A nanobody against a bacterial large polyvalent protein associated domain

A surface that mixes aromatic rings with acidic groups makes competing demands on a binder, which must cover the rings without burying an unpartnered charge or polar group. Such a site was presented by a bacterial large polyvalent protein associated domain-containing protein, and the binder was a nanobody. All outcomes here are predictions drawn from modelled complexes, and neither structures nor affinities were measured.

Target sequence, possibly a single domain of the protein: MENNIVLSIRTKRRPDEVWYCREFWTGDSRDGLFLNGDGYHYFEMLGDGVVQKAFEYYENDEGEEKVTPTPELIGINWFEFFGFEDEELLENVLEHEFSYVEQLVKKS

Starting nanobody: QVQLQESGGGLVQAGGSLRLSCAASGNTRIINVMGWYRQAPGKEREFVAAINRDGLTIYADSVKGRFTISRDNAKNTVYLQMNSLKPEDTAVYYCASYGKGYWGQGTQVTVSS

Numbering is sequential along each chain and follows no antibody scheme. Initially, the nanobody's CDR1 and CDR2 gathered around the target's helical F81 and F82, while CDR3 reached the strand carrying W25 and T26. Framework residues met the target's D28, K66 and E72. Each candidate carried mutations in the nanobody and was compared with the parent, the best design up to that point.

The mutation N52->D in CDR2 was predicted to impair binding severely. N52 had rested against the target's F81 and hydrogen bonded to its backbone, whereas the candidate could not be docked reliably. Aspartate has nearly the same shape but cannot donate a side-chain hydrogen bond, and its charge was probably unwelcome beside the ring.

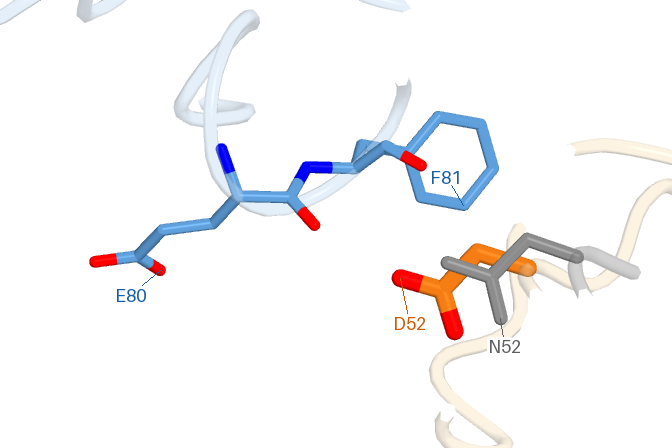
N52->D beside the target's E80 and F81, with the old side chain in gray, the new one in orange and target residues in blue. Throughout, dashed lines are the polar contacts of just the one model drawn; the text counts only contacts that most of the models share.

With N52->Q and L56->F together, the candidate ranked far lower. Both original CDR2 residues had touched the target's F81, and no dependable complex emerged after their replacement. Glutamine keeps the amide but moves it outward, while phenylalanine adds bulk, so either might have disturbed the fit.

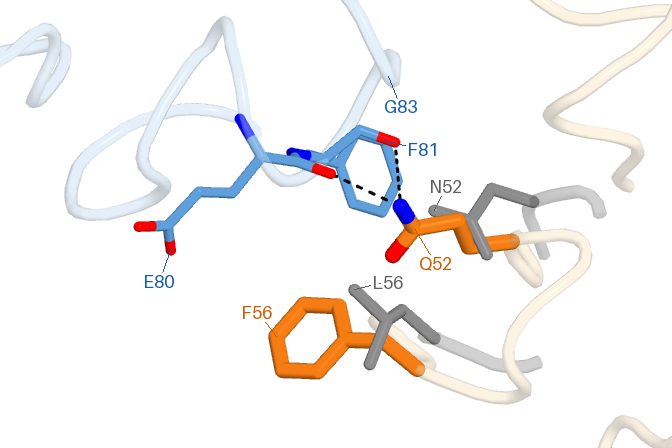
N52->Q and L56->F near the target's E80, F81 and G83.

Pairing I58->V in CDR2 with G99->A in CDR3 made the modelled interaction much weaker. I58 had lain against the target's E72 and F81, and G99 had only grazed its W25. The candidate's placement was uncertain, leaving no clear account of why such small changes cost so much.

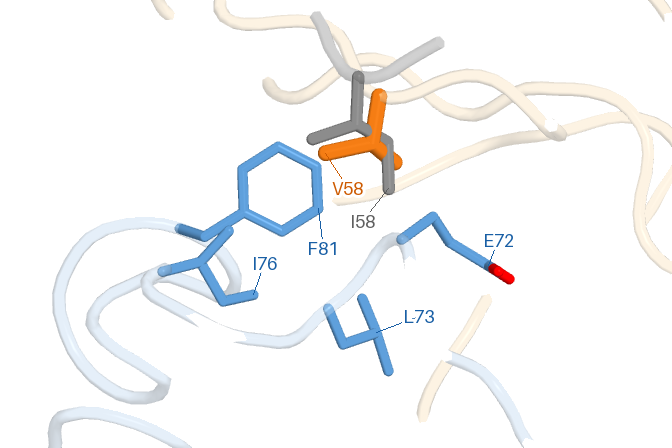
I58->V among the target's E72, L73, I76 and F81.

Predicted affinity was lower for Y98->E in CDR3. The tyrosine had contacted the target's W25, L73 and F82 and hydrogen bonded to E72. Glutamate kept no lasting contact, and the nanobody shifted, plausibly because a carboxylate suited neither the hydrophobic residues nor the neighbouring acid.

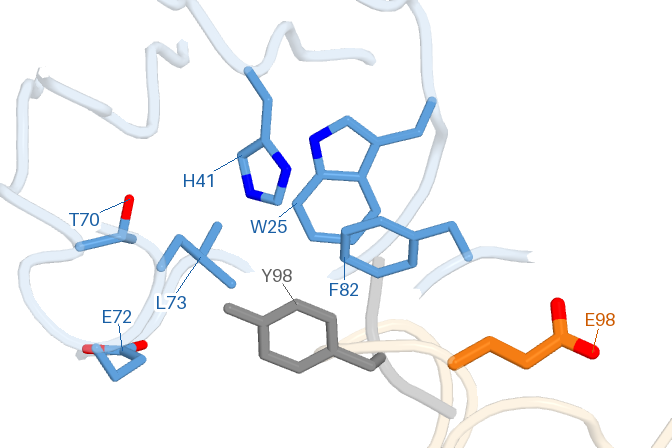
Y98->E with the target's W25, E72, L73 and F82.

A candidate carrying V33->W in CDR1 and L56->I ranked far below the parent. V33 had sat against the target's F81 and F82, and L56 against F81, but the new complex could not be modelled with confidence. The large indole may have lacked room, although the altered branching at position 56 could also have mattered.

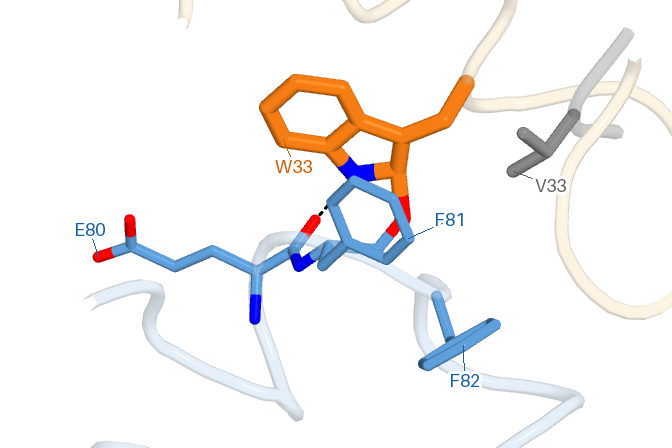
V33->W beside the target's E80, F81 and F82.

The combination of V33->I and G99->I was predicted to impair binding greatly. I33 still touched the target's F81 and F82, I99 reached F82, and the nanobody's framework R45 gained a backbone hydrogen bond with the target's R30. These contacts did not explain the loss, and neither mutation could be singled out.

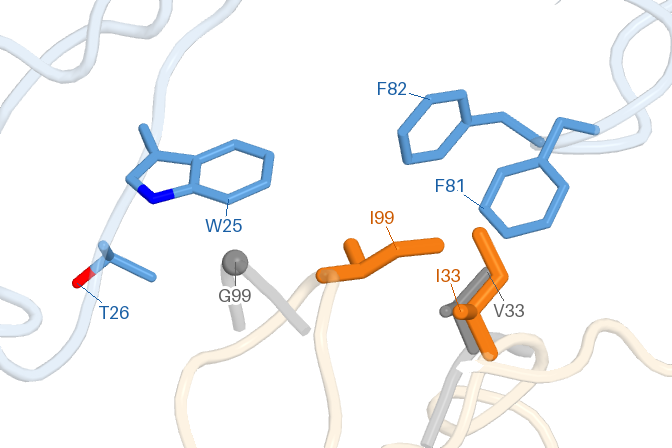
V33->I and G99->I with the target's W25, T26, F81 and F82.

The modelled interaction became far weaker with N52->F and L56->V. No trustworthy arrangement replaced the old contacts with the target's F81. Phenylalanine could not supply the asparagine's hydrogen bond and valine had less reach than leucine, so both changes may have loosened the hold on that residue.

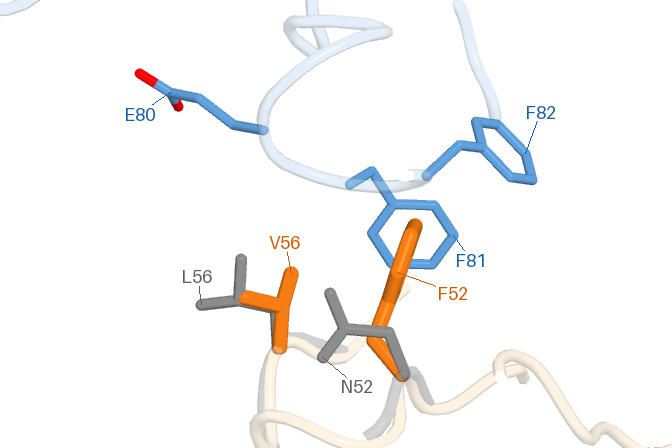
N52->F and L56->V, laid onto the parent's pose, near the target's E80, F81 and F82.

On its own, V33->L gave a much lower predicted affinity. The valine's contacts with the target's F81 and F82 gave way to an uncertain docking. Since leucine is also hydrophobic, the result suggested that size and branching mattered here, in keeping with the candidates that carried tryptophan or isoleucine at this position.

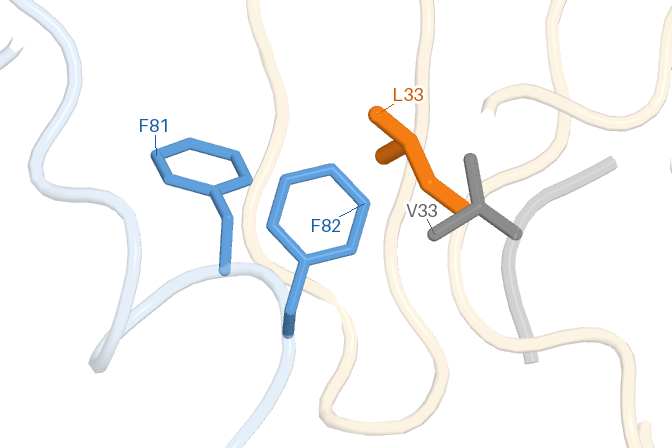
V33->L against the target's F81 and F82.

The CDR3 mutation G101->Y left the ranking essentially unchanged. A backbone hydrogen bond to the target's T26 was exchanged for a nonpolar contact with the same residue, and the nanobody's R45 gained a backbone bond to the target's R30. Gains and losses apparently balanced, and the starting design remained the parent.

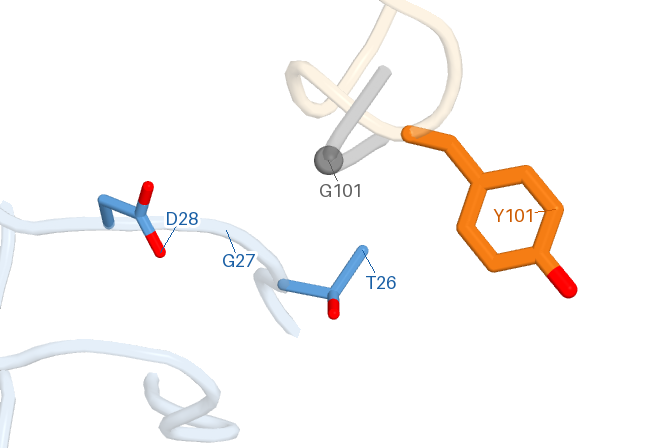
G101->Y near the target's T26, G27 and D28.

Y98->F was predicted to impair binding. The ring stayed against the target's L73 and F82, but the hydrogen bond to E72 and the contact with W25 disappeared. The hydroxyl may therefore have helped to position the ring as well as providing a bond.

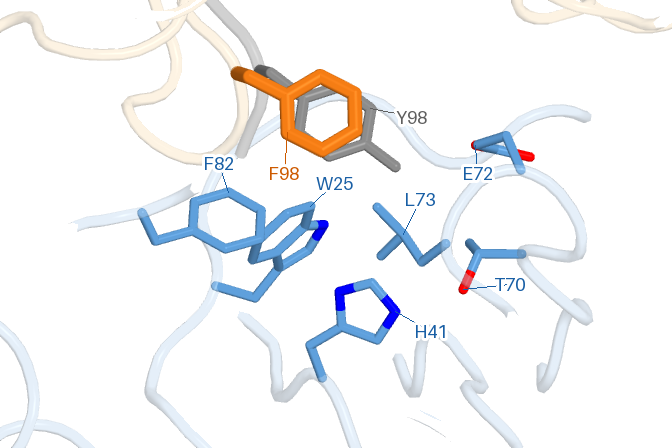
Y98->F with the target's W25, E72, L73 and F82.

With K100->R and G101->T in CDR3, the modelled interaction grew stronger, and this candidate became the parent. The lysine had merely brushed the target's E23, T26 and L89. Arginine lay along the target's W25, S29 and R30, formed a salt bridge with its E56, and hydrogen bonded to its Y58 and the backbone of D28. A flat guanidinium group can engage several partners at once, which probably suited this aromatic and acidic patch. T101 bonded to the target's T26 backbone, however, so the credit could not be divided. The nanobody's R45, F47 and W103 also gained contacts with the target loop from D28 to R30, while Y98 lost touch with the target's L73.

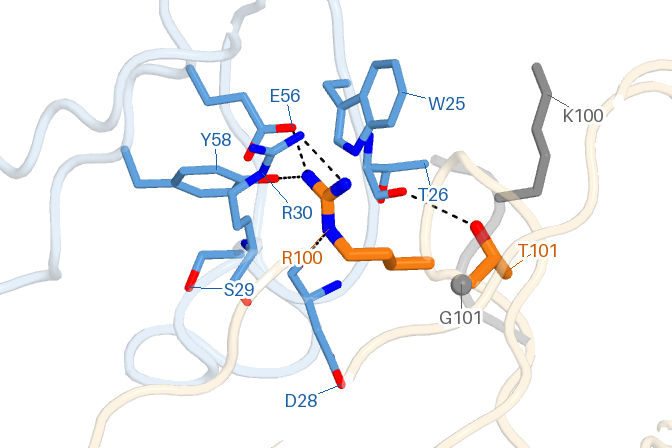
K100->R and G101->T, with the old binder laid onto the new pose, among the target's W25, T26, D28, R30, E56 and Y58.

Against this parent, I58->V with Y98->F ranked far lower. V58 retained the contacts with the target's E72 and F81, and F98 added L73 to the tyrosine's W25 and F82. Contacts were reshuffled elsewhere, with the nanobody's R45, F47 and R100 losing some along the target's S29 to D31. The local contacts gave no reason for so large a drop.

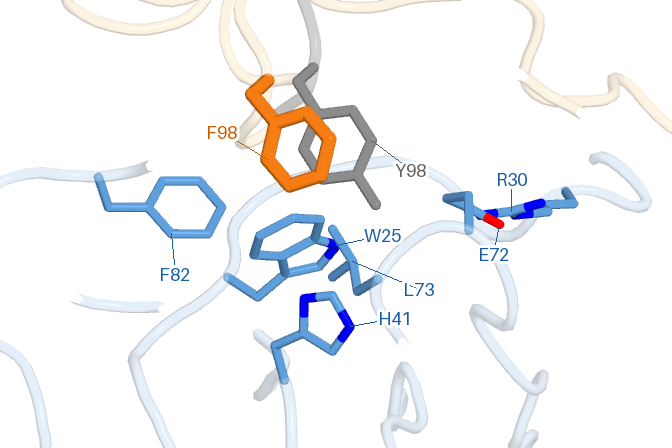
Y98->F among the target's W25, R30, E72, L73 and F82.

Predicted affinity fell when N32->Q in CDR1 accompanied Y98->F. N32 had hydrogen bonded to the backbone of the target's F81 and F82, whereas Q32 kept the F81 bond and leaned against F82 and G83. F98 traded the target's W25 for L73, and the same contacts with the target loop were lost.

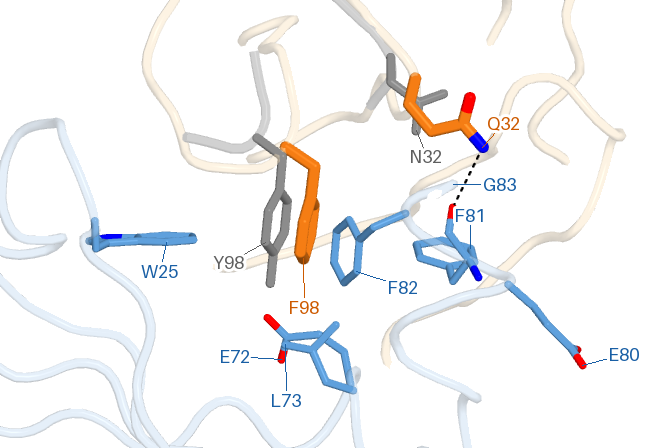
Y98->F and N32->Q with the target's W25, L73, F81, F82 and G83.

Together, I58->N and Y98->R were predicted to impair binding sharply. N58 bonded to the backbone of the target's E72 and touched I76 and F81. R98 left the target's W25, stayed against F82 and formed salt bridges with E23 and D86. These attractive pairings evidently did not compensate, perhaps because the tyrosine was gone, position 58 had become polar, or the framework had lost some of its contacts with the target loop.

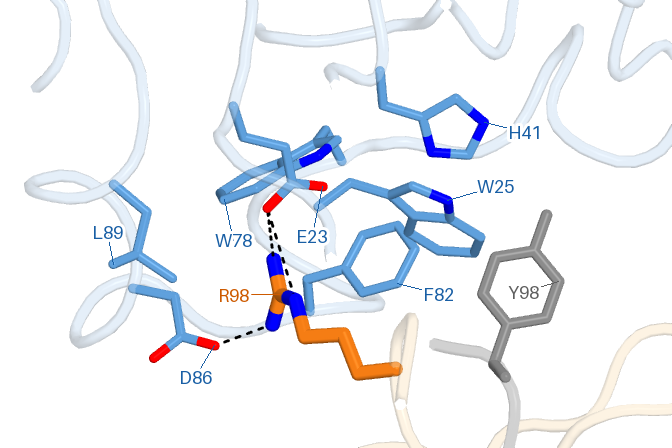
Y98->R near the target's E23, W25, F82 and D86.

Y98->F alone, now in the parent containing R100 and T101, made the modelled interaction far weaker. The ring kept the target's F82 but lost W25, and the nanobody's R45 and F47 lost contacts with the target's S29 to D31. Y98 had shown no hydrogen bond in this parent, so a broken bond was not a sufficient explanation, and the tyrosine may have helped to seat the wider interface. This mutation could by itself have accounted for the losses seen when it was paired with V58 or Q32.

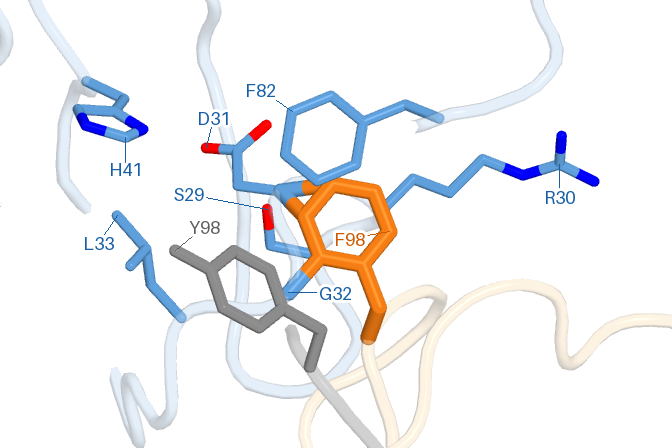
Y98->F with the target's F82, H41 and the loop from S29 to L33.

The pair N32->Q and I58->V ranked higher and was carried forward. Q32 kept the hydrogen bond to the target's F81 backbone and replaced the one to F82 with a side-chain contact. V58 still met the target's E72 and F81, and Y98 regained L73. A subtle adjustment of fit was plausible, though neither mutation was isolated. Both had appeared in lower-ranking candidates, which showed how a partner mutation or a different parent could obscure an acceptable change.

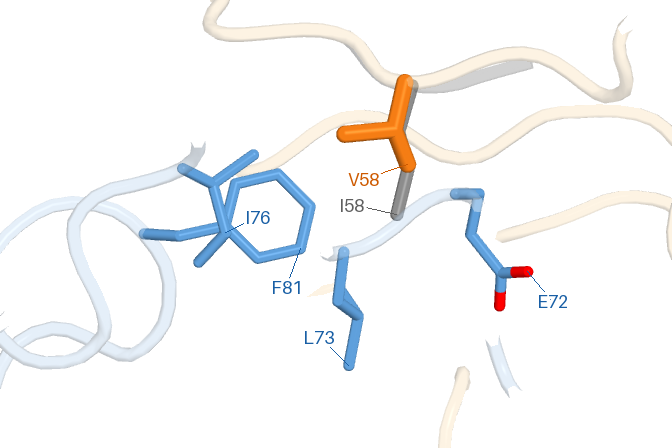
I58->V beside the target's E72, L73, I76 and F81.

For L56->G with Y98->L, predicted affinity was much lower. In the parent, L56 covered the target's E80 and F81, while Y98 touched W25, L73 and F82 and bonded to E72. The candidate found no reliable binding position, probably because it gave up both a hydrophobic side chain and a hydrogen-bonding ring.

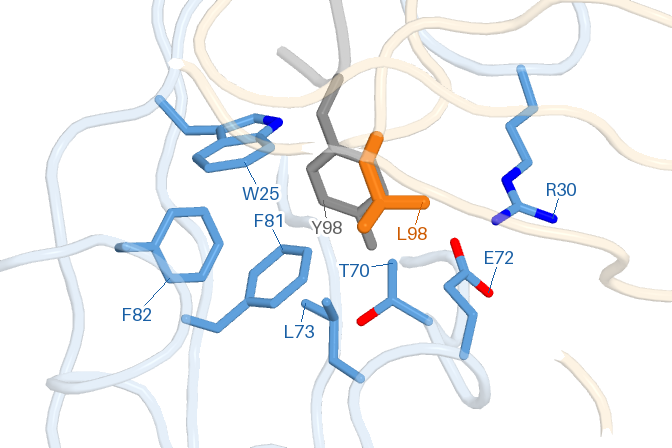
Y98->L among the target's W25, E72, L73, F81 and F82.

The single mutation G99->R was predicted to improve binding and was retained in the next parent. Glycine had only skimmed the target's W25, G27 and D28. Arginine extended along W25 and F82 to form salt bridges with E23 and D86, and the nanobody's R100 recovered its hydrogen bond to the target's Y58. R98 had reached the same acids, but from position 99 they could be engaged with the tyrosine still in place. Alanine and isoleucine, tried here alongside other mutations, could not have offered that charge pairing.

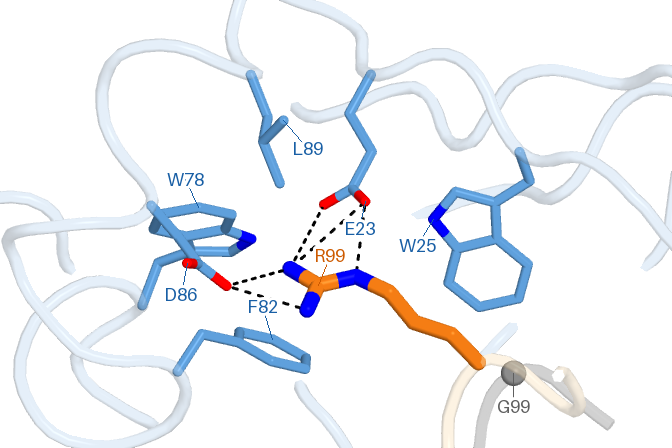
G99->R with the target's E23, W25, F82 and D86.

With Y98->I, the candidate ranked below the parent. The tyrosine had hydrogen bonded to the target's R30 and E72 and touched L73 and F82, of which isoleucine preserved only the F82 contact. Hydrophobicity alone seemed unable to replace the reach of the ring and its polar tip.

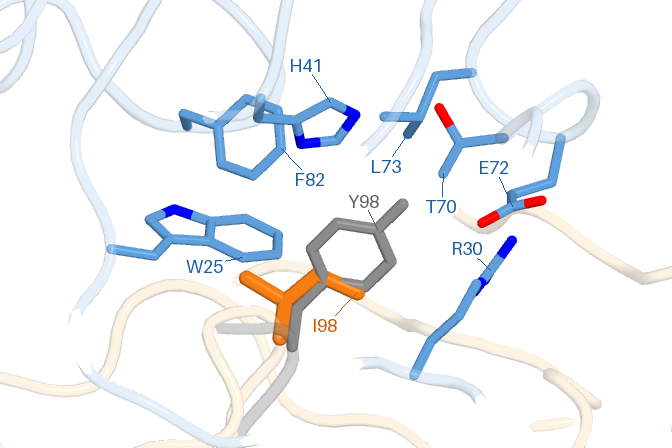
Y98->I near the target's R30, E72, L73 and F82.

The best design overall combined N32->Q, I58->V, G99->R, K100->R and G101->T. It ranked far above the starting nanobody, and its interface was modelled with confidence.

Final nanobody: QVQLQESGGGLVQAGGSLRLSCAASGNTRIIQVMGWYRQAPGKEREFVAAINRDGLTVYADSVKGRFTISRDNAKNTVYLQMNSLKPEDTAVYYCASYRRTYWGQGTQVTVSS

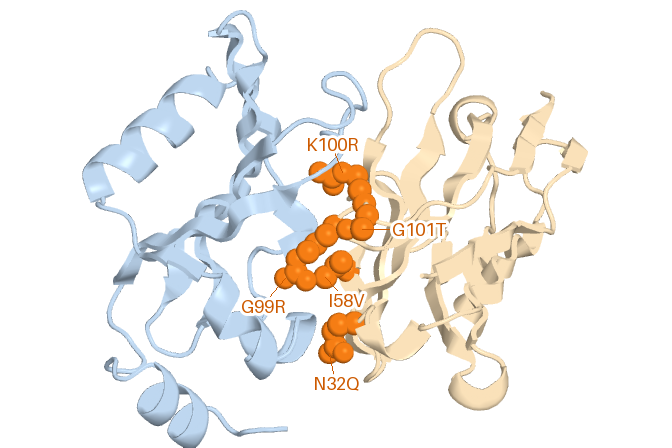
The final complex, with the target in pale blue, the nanobody in pale orange and the side chains that differ from the start as orange spheres.

For this target, the predictions favored a close fit around its F81 and F82. On the nanobody, that meant a compact valine at 33, an asparagine at 52 to hydrogen bond with the target backbone, and leucine at 56, although that leucine was never changed alone. Glutamine at 32 and valine at 58 were favored as a pair. Tyrosine at 98 was preferred to every replacement tried, probably because it could meet both the target's hydrophobic L73 and F82 and its polar R30 and E72.

The predictions also favored arginines where aromatic surface led to an acid: at nanobody position 99, toward the target's E23 and D86, and at 100, introduced with threonine at 101, toward the target's E56 and Y58. The framework's E44, R45 and F47 supported the interface around the target's D28 to L33, K66 and E72, but were not varied. The changes to avoid were extra bulk at 33, loss of the asparagine at 52, an acidic side chain at 52 or 98, and any sacrifice of the tyrosine, even in exchange for new salt bridges.